# Editing a minibinder against ribosomal protein L25

The target is 50S ribosomal protein L25 from Phycisphaerae, or possibly one domain of it.

Target sequence: MSDTTLQHLPNVQPLDAVARERVGSTYSKRLREAGRLPAVIYGRDGDCISIHMDENEAMKQLNRGFRVFRLSFEGSDCQDVKVQEFQFGHLGDNLLHIDFVRVDLDEKINSEVAVRVIGHIPGAKTIDQLMSSIEISASLGVMPRSLEVRGDTAVDGVISASSVGLPEGVDLVTEGSAVVAQNAELAG

Starting binder sequence: GSDREYTLEDYKKFIEYIKKNRPDFLKKVEEVLEFAEKNGVSKEEFIEVFLEIAREMGIEPPGPQFAGNEDMFLFQLRRRIRKKIKEKKQ

A model of the two together, with the target as the first chain:
């Protein structure tokens, strides 16, 4: 089926999908009443495909912050997609439909990703975090959603971007000497 | 996901970051707060809901992960605030 397993693609979540020939607001309403979330796939050199998927399973992954998916279809190849657009009801409290766009999971992109300082900086009572995020480069399939740096990697109370732990396949774009966090007493 | 509980100080960090970096998103969040307060949901209750959603979505203070998550965050915020309003009308 797919050449790449999802265990090597931490930014991607699997979802089961069903292609549909019937479209239109009445049918879509019946799908939602039956617990199915309507969606469409378009883009790249493929046909526009109307689909539906389990609403609860899709919402679980969306609520966890995932936006890149491998959609599995019974009897046909998977589709690698990302969310392009949500359609909400007029009160903004119902999710009615998702537009997905086809993606290349191997495409390199730059992204600004959150950095969390773990533990303590030796000798520091408090930490002053100067950068909440750093810019990295990775393929879409392996792009981390957050990064960590150990406080004990500080040199003279300072943590630089070069000390941030980067998973395999991830390159730092931010200048390595940029100060991410420091002993708060060094601020001045 | 976050294993720790978020606090009022975390909420303040979120709001400061959003104000600086995502002012259109802040406006929408503030509209939900205003709606909540008009309908009997206190700011304290609103903050608890805000932090619960952030924790569930893996958005860590100060909140750069709001990028790409604003629509779903607002969806959850509106849904849960409307639920609380409905409960208070009992």
């Amino acid at each position: 089926m797919s050449d790449t397993t999802l265990q090597h693609l931490p930014n991607v979540q699997p979802l089961d999908a069903v292609a549909r020939e019937r479209v239109g607001s009445t049918y879509s309403k019946r799908l939602r009443e039956a617990g199915r979330l309507p969606a469409v796939i378009y883009g790249r050199d493929g046909d526009c495909i109307s689909i539906h998927m389990d609403e609860n399973e899709a919402m679980k992954q969306l609520n966890r912050g995932f936006r890149v998916f491998r959609l599995s279809f019974e009897g046909s190849d998977c589709q690698d997609v990302k969310v392009q657009e949500f359609q909400f009801g007029h009160l903004g409290d119902n999710l009615l439909h998702i537009d997905f766009v086809r993606v290349d999971l191997d495409e390199k992109i730059n992204s600004e990703v959150a950095v969390r300082v773990i533990g303590h900086i030796p000798g520091a009572k408090t930490i002053d975090q100067l950068m909440s995020s750093i810019e990295i480069s990775a393929s879409l399939g392996v792009m981390p959603r957050s990064l960590e740096v150990r406080g004990d990697t500080a040199v003279d109370g300072v943590i630089s971007a070069s000390s941030v732990g980067l998973p395999e396949g991830v390159d730092l774009v931010t200048e390595g000497s940029a100060v991410v966090a420091q002993n708060a007493e060094l601020a001045g | 996901g976050s294993d720790r509980e978020y606090t009022l100080e975390d909420y303040k960090k979120f709001i400061e970051y959003i104000k600086k970096n995502r002012p259109d998103f802040l406006k929408k969040v503030e509209e939900v707060l205003e709606f909540a307060e008009k309908n009997g949901v206190s700011k304290e209750e609103f903050i608890e809901v805000f932090l619960e959603i952030a924790r569930e979505m893996g958005i860590e203070p100060p909140g750069p992960q709001f990028a790409g998550n604003e629509d779903m965050f607002l969806f959850q915020l509106r849904r849960r605030i409307r639920k609380k309003i409905k409960e208070k009308k009992q």

All structures and binding effects described here are computed predictions, and none was measured in an experiment.

1. What happens if we change aspartate 71 to phenylalanine, in the binder's fourth helix? Result: predicted affinity falls sharply, and the starting design remains the parent sequence. Asp71 rests against the target's Phe88, so a second aromatic ring might seem a natural partner. Yet the variant cannot be placed on the target with confidence. Perhaps the ring is too bulky here, or the acidic group matters.

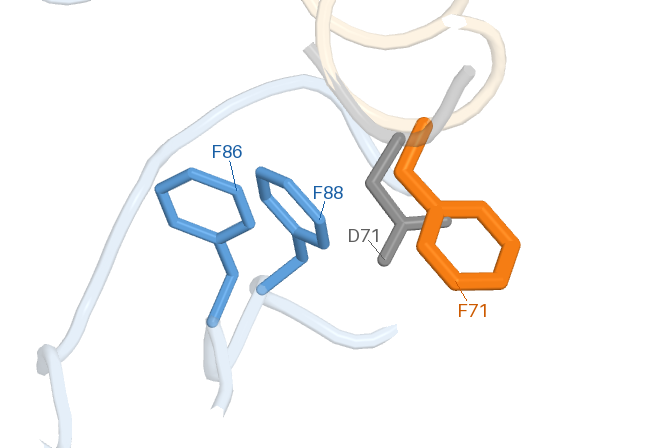
Aspartate 71 to phenylalanine, with the old side chain in gray, the new one in orange, and target Phe86 and Phe88 in blue. Each close-up shows one of several predicted models, with close polar atoms joined by dashes; the text goes by what most predictions agree on, which may be fewer bonds.

2. What about two edits together, isoleucine 18 to leucine in the first helix and aspartate 71 to glutamate? Result: the variant is predicted to bind more tightly and becomes the parent sequence. Glu71 keeps the contact with target Phe88 and also reaches Phe86, plausibly because its extra methylene adds reach while preserving the charge. Position 18 has no lasting contact with the target before or after. That makes Glu71 the likelier contributor, but the two effects cannot be separated.

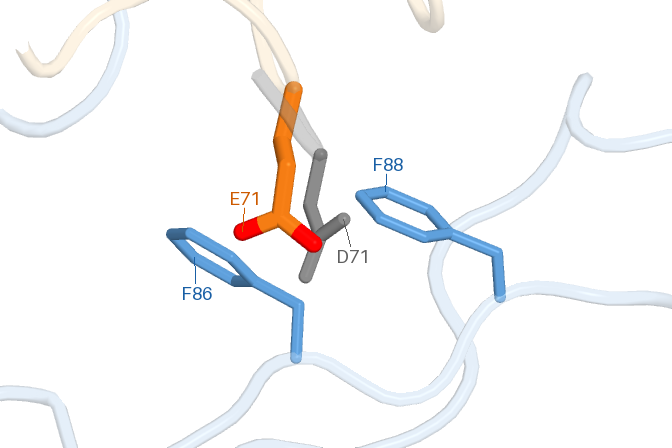
Aspartate 71 to glutamate, beside target Phe86 and Phe88.

3. How does the binder respond to changing arginine 79 to glutamate, farther along the fourth helix? Result: it is predicted to bind far more weakly, so the edit is dropped. Arg79 lies against the target's Asp93, whereas the variant has no reliable bound arrangement. A reasonable inference is that reversing the charge sets up repulsion with that aspartate.

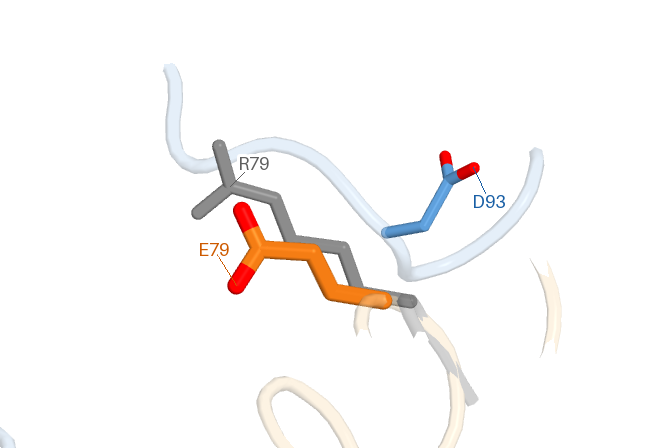
Arginine 79 to glutamate, with target Asp93.

4. What follows from changing phenylalanine 75 to arginine, in the same helix? Result: predicted affinity falls steeply, and the parent sequence stands. Phe75 sits among the target's Met59, Phe88, Asp93, Asn94 and Leu95; with arginine, no convincing complex emerges. Although Asp93 offers an opposite charge, much of this patch is hydrophobic, and burying a charged group there is probably costly.

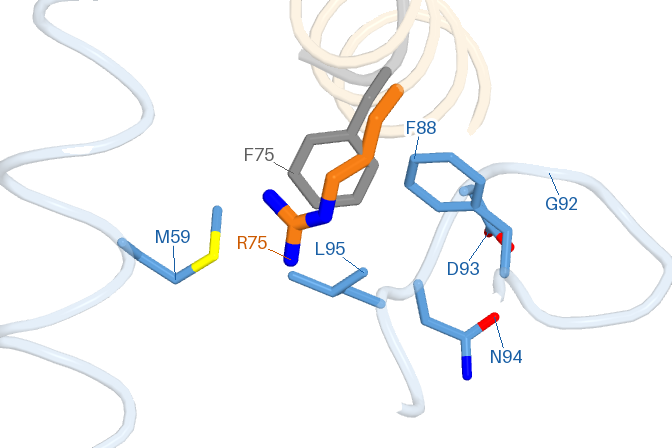
Phenylalanine 75 to arginine, among target Met59, Phe88 and Gly92 through Leu95.

5. And if we change phenylalanine 75 to methionine? Result: predicted affinity rises, and the edit is carried forward. Met75 still meets target Met59, Phe88, Asp93 and Asn94, though not Leu95 in this model. Elsewhere, the binder's Met72 gains contact with target Met59, while its Tyr17 loses target Ser132 and its Arg79 no longer rests on target Asp93. A flexible hydrophobic chain may fit this patch better than a rigid ring, even at the price of some contacts.

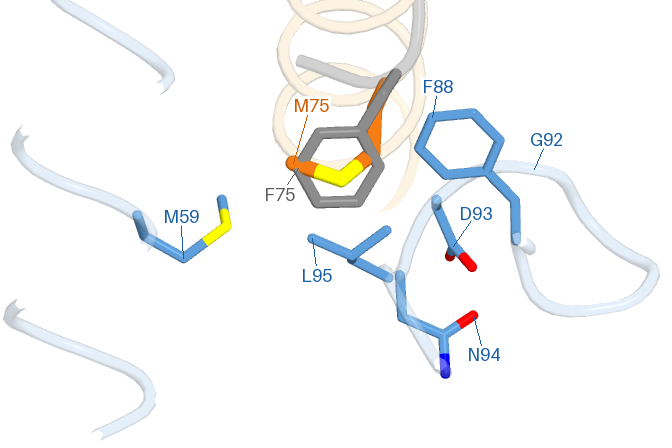
Phenylalanine 75 to methionine, among target Met59, Phe88 and Gly92 through Leu95.

6. What is the effect of changing glycine 1 to serine, at the binder's amino terminus? Result: predicted affinity is about the same, and the parent sequence keeps glycine. Neither residue steadily engages the target. The contact between binder Tyr17 and target Ser132 reappears, without evident benefit.

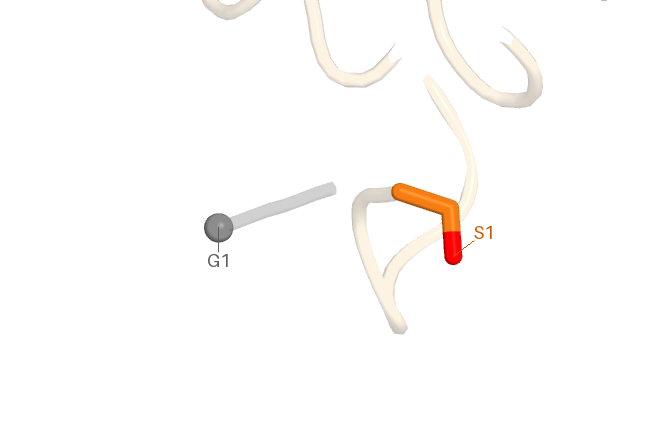
Glycine 1 to serine, with the old binder laid onto the new pose and no target residue close enough to draw.

7. How does a change of glutamate 71 to tyrosine fare? Result: the variant is predicted to bind more weakly and is set aside. Glu71 touches both Phe86 and Phe88 of the target, but Tyr71 retains only Phe88. Together with the earlier phenylalanine variant, this suggests that a ring fits poorly here despite its aromatic neighbours.

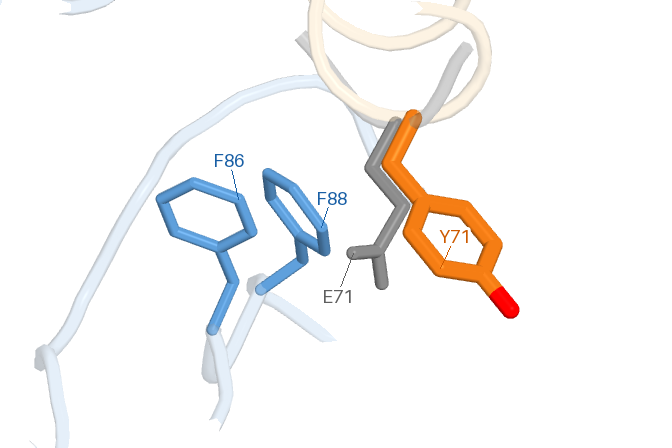
Glutamate 71 to tyrosine, beside target Phe86 and Phe88.

8. What if we pair glutamate 71 to isoleucine with glutamine 76 to leucine, both in the fourth helix? Result: predicted affinity falls, and neither edit is kept. Ile71 stays against target Phe88 but loses Phe86. Leu76 settles against target Asn63, where Gln76 only grazes Met59 and Asn63. Isoleucine may lack the necessary reach, and leucine's side chain cannot hydrogen bond with asparagine, but either edit could be responsible.

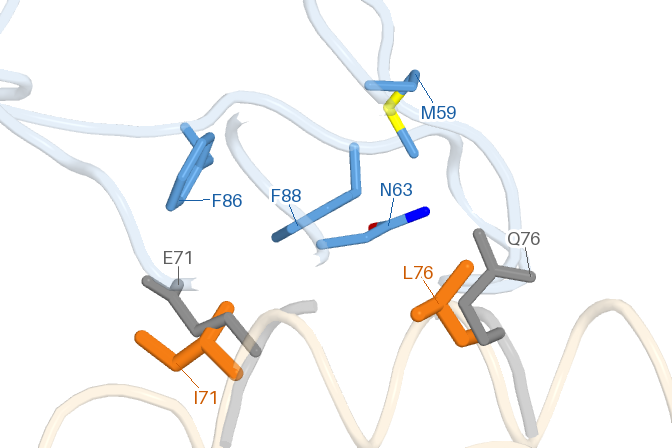
Glutamate 71 to isoleucine and glutamine 76 to leucine, with target Met59, Asn63, Phe86 and Phe88.

9. What comes of changing methionine 72 to isoleucine, also in the fourth helix? Result: this variant is predicted to bind more tightly and takes over as the parent sequence. Ile72 keeps the contacts with target Leu62 and Phe86 and gives up Met59, so the contacts alone do not explain the gain. One possibility is that a stiffer, branched side chain loses less freedom on settling into this hydrophobic surface.

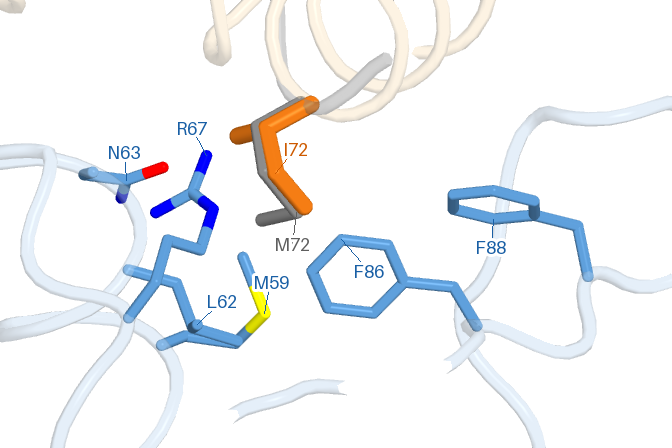
Methionine 72 to isoleucine, with target Met59, Leu62, Asn63, Arg67, Phe86 and Phe88.

10. What happens on changing glutamate 52 to aspartate, in the third helix? Result: predicted affinity holds roughly level, and Glu52 stays. The edit shortens the side chain while preserving its charge, and neither version makes sustained contact with the target.

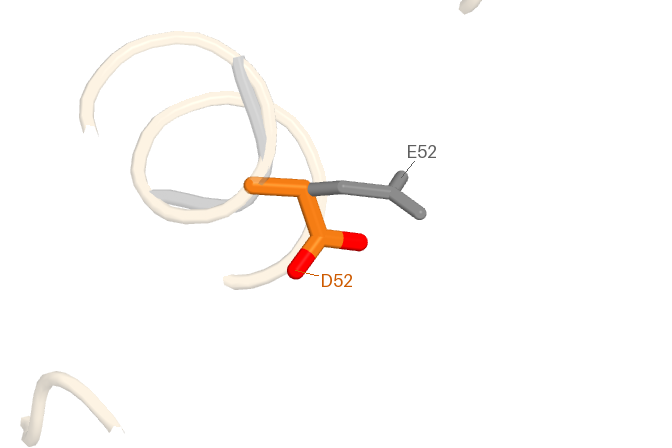
Glutamate 52 to aspartate, with no target residue near enough to show.

11. How about methionine 57 to tyrosine in the third helix, together with glutamate 71 to tryptophan? Result: the variant is predicted to bind much more weakly, and both edits are discarded. In the parent sequence, Met57 just brushes target Asn63, and Glu71 lies against target Phe86 and Phe88. The variant's placement is too uncertain to assign new contacts. Trouble with tryptophan would match the other rings tried at 71, although Tyr57 may contribute.

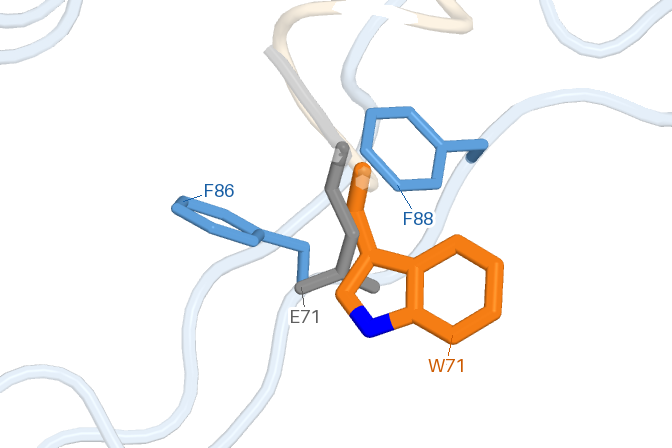
Glutamate 71 to tryptophan, beside target Phe86 and Phe88.

12. What do we get by changing methionine 75 to alanine? Result: predicted affinity falls a long way, so Met75 is retained. In the current parent sequence it touches target Met59, Phe88, Asp93, Asn94 and Leu95, whereas alanine reaches only Phe88 and Asp93. A new hydrogen bond from binder Arg79 to target Asn94 does not make up the difference. A methyl group probably leaves too much of the hydrophobic patch unfilled.

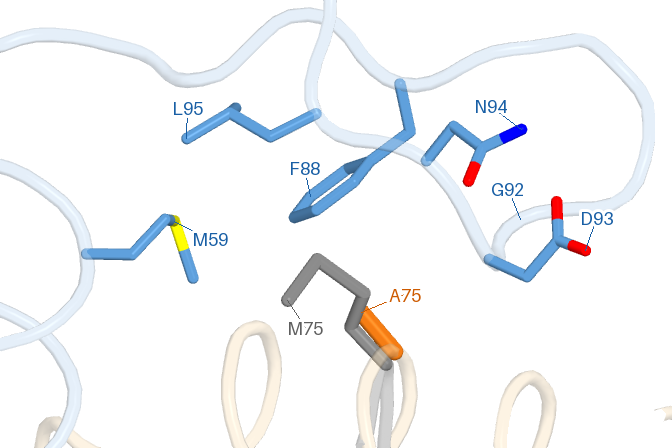
Methionine 75 to alanine, among target Met59, Phe88 and Gly92 through Leu95.

13. What does glycine 1 to serine do now that the parent sequence carries Ile72? Result: predicted affinity is again essentially unchanged, and the edit is not adopted. With either residue, this end of the binder has no stable hold on the target.

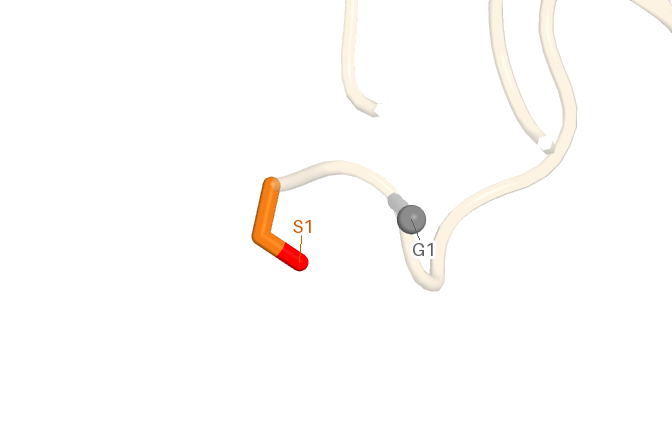
Glycine 1 to serine, with the old binder superimposed on the new pose and no target residue within drawing range.

14. What if we change alanine 67 to lysine, in the loop before the fourth helix? Result: the variant is predicted to bind about as tightly as the parent sequence, which stays in place. Ala67 has no consistent partner, and Lys67 only skims the target's Glu112. The charges are complementary, but such a glancing encounter probably adds little.

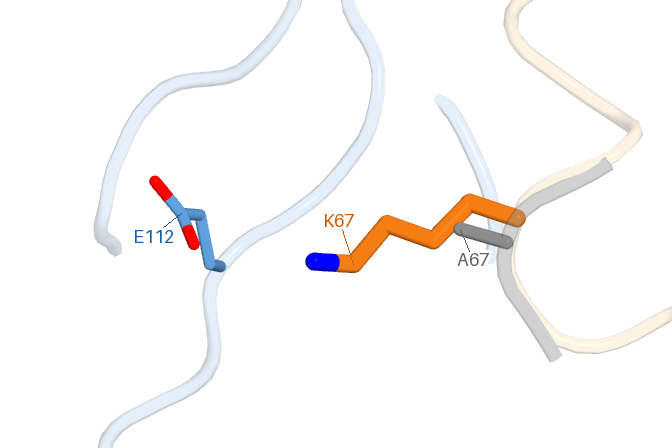
Alanine 67 to lysine, with target Glu112.

15. How does phenylalanine 35 to leucine, in the second helix, turn out? Result: there is little change in predicted affinity, and Phe35 remains. Neither side chain keeps contact with the target, and the binder appears to tolerate the smaller hydrophobic residue.

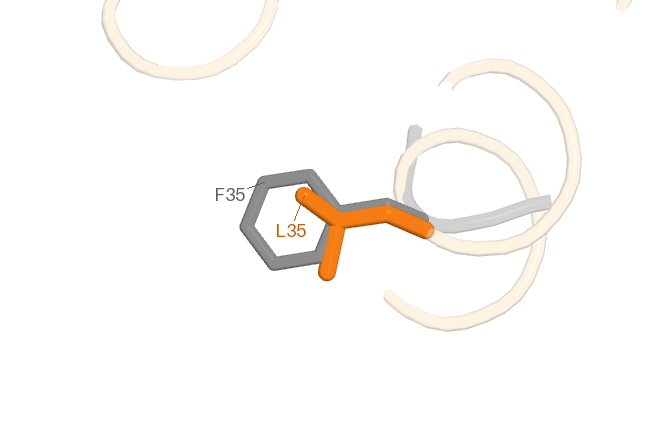
Phenylalanine 35 to leucine, with no target residue close enough to appear.

16. What follows from changing arginine 79 to lysine? Result: predicted affinity stays about where it is, and Arg79 is kept. Arginine here donates a hydrogen bond to the backbone of target Asp93, while lysine makes only faint contact with that residue. Set beside the glutamate variant, this suggests that charge matters more than that particular hydrogen bond.

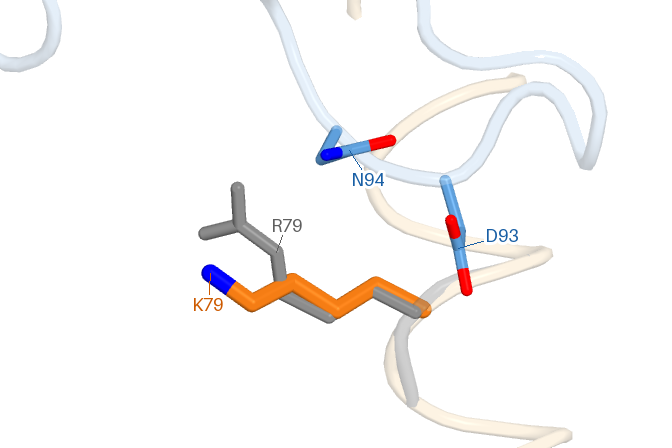
Arginine 79 to lysine, with target Asp93 and Asn94.

The best design overall is variant 9, which is predicted to bind far more tightly than the starting binder and has a confidently modelled interface. It carries isoleucine 18 to leucine, aspartate 71 to glutamate, methionine 72 to isoleucine and phenylalanine 75 to methionine.

Final binder sequence: GSDREYTLEDYKKFIEYLKKNRPDFLKKVEEVLEFAEKNGVSKEEFIEVFLEIAREMGIEPPGPQFAGNEEIFLMQLRRRIRKKIKEKKQ

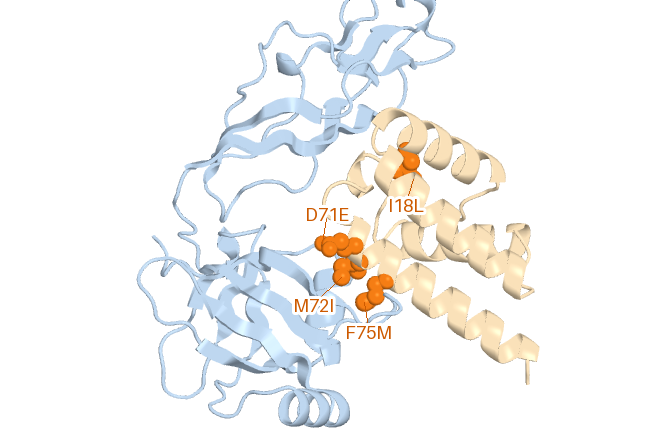
The whole final complex, with the target in pale blue, the binder in pale orange and the side chains that differ from the start as orange spheres.

So what does this target want from a binder? The predictions favor an interface carried by the fourth helix, with well-fitted hydrophobic side chains at its centre. At binder position 75 they prefer flexible methionine against target Met59, Phe88 and the loop from Asp93 to Leu95. At 72 they prefer branched isoleucine against target Leu62 and Phe86. At 71 they favor glutamate, which spans target Phe86 and Phe88, although its advantage over aspartate is seen only alongside Leu18.

Near the target's Asp93, the predictions favor positive charge. Arginine or lysine serves at binder position 79, and in the final model the binder's Arg78 lies against Asp93 while its Arg82 forms a salt bridge with it. Around this core, binder Gly68 and Asn69 hydrogen bond to target Arg67, binder Gln76 hydrogen bonds to target Asn63, and binder Glu60 forms a salt bridge with target Arg116. The binder's Tyr17 and Pro64 rest on target Ser132 and Ala114, respectively. No variant isolates the value of these surrounding contacts.

The predictions argue against aromatic rings at binder position 71, arginine or a side chain as small as alanine at 75, and a negative charge at 79. The single edits tried away from the interface or at its fringe leave predicted affinity about the same.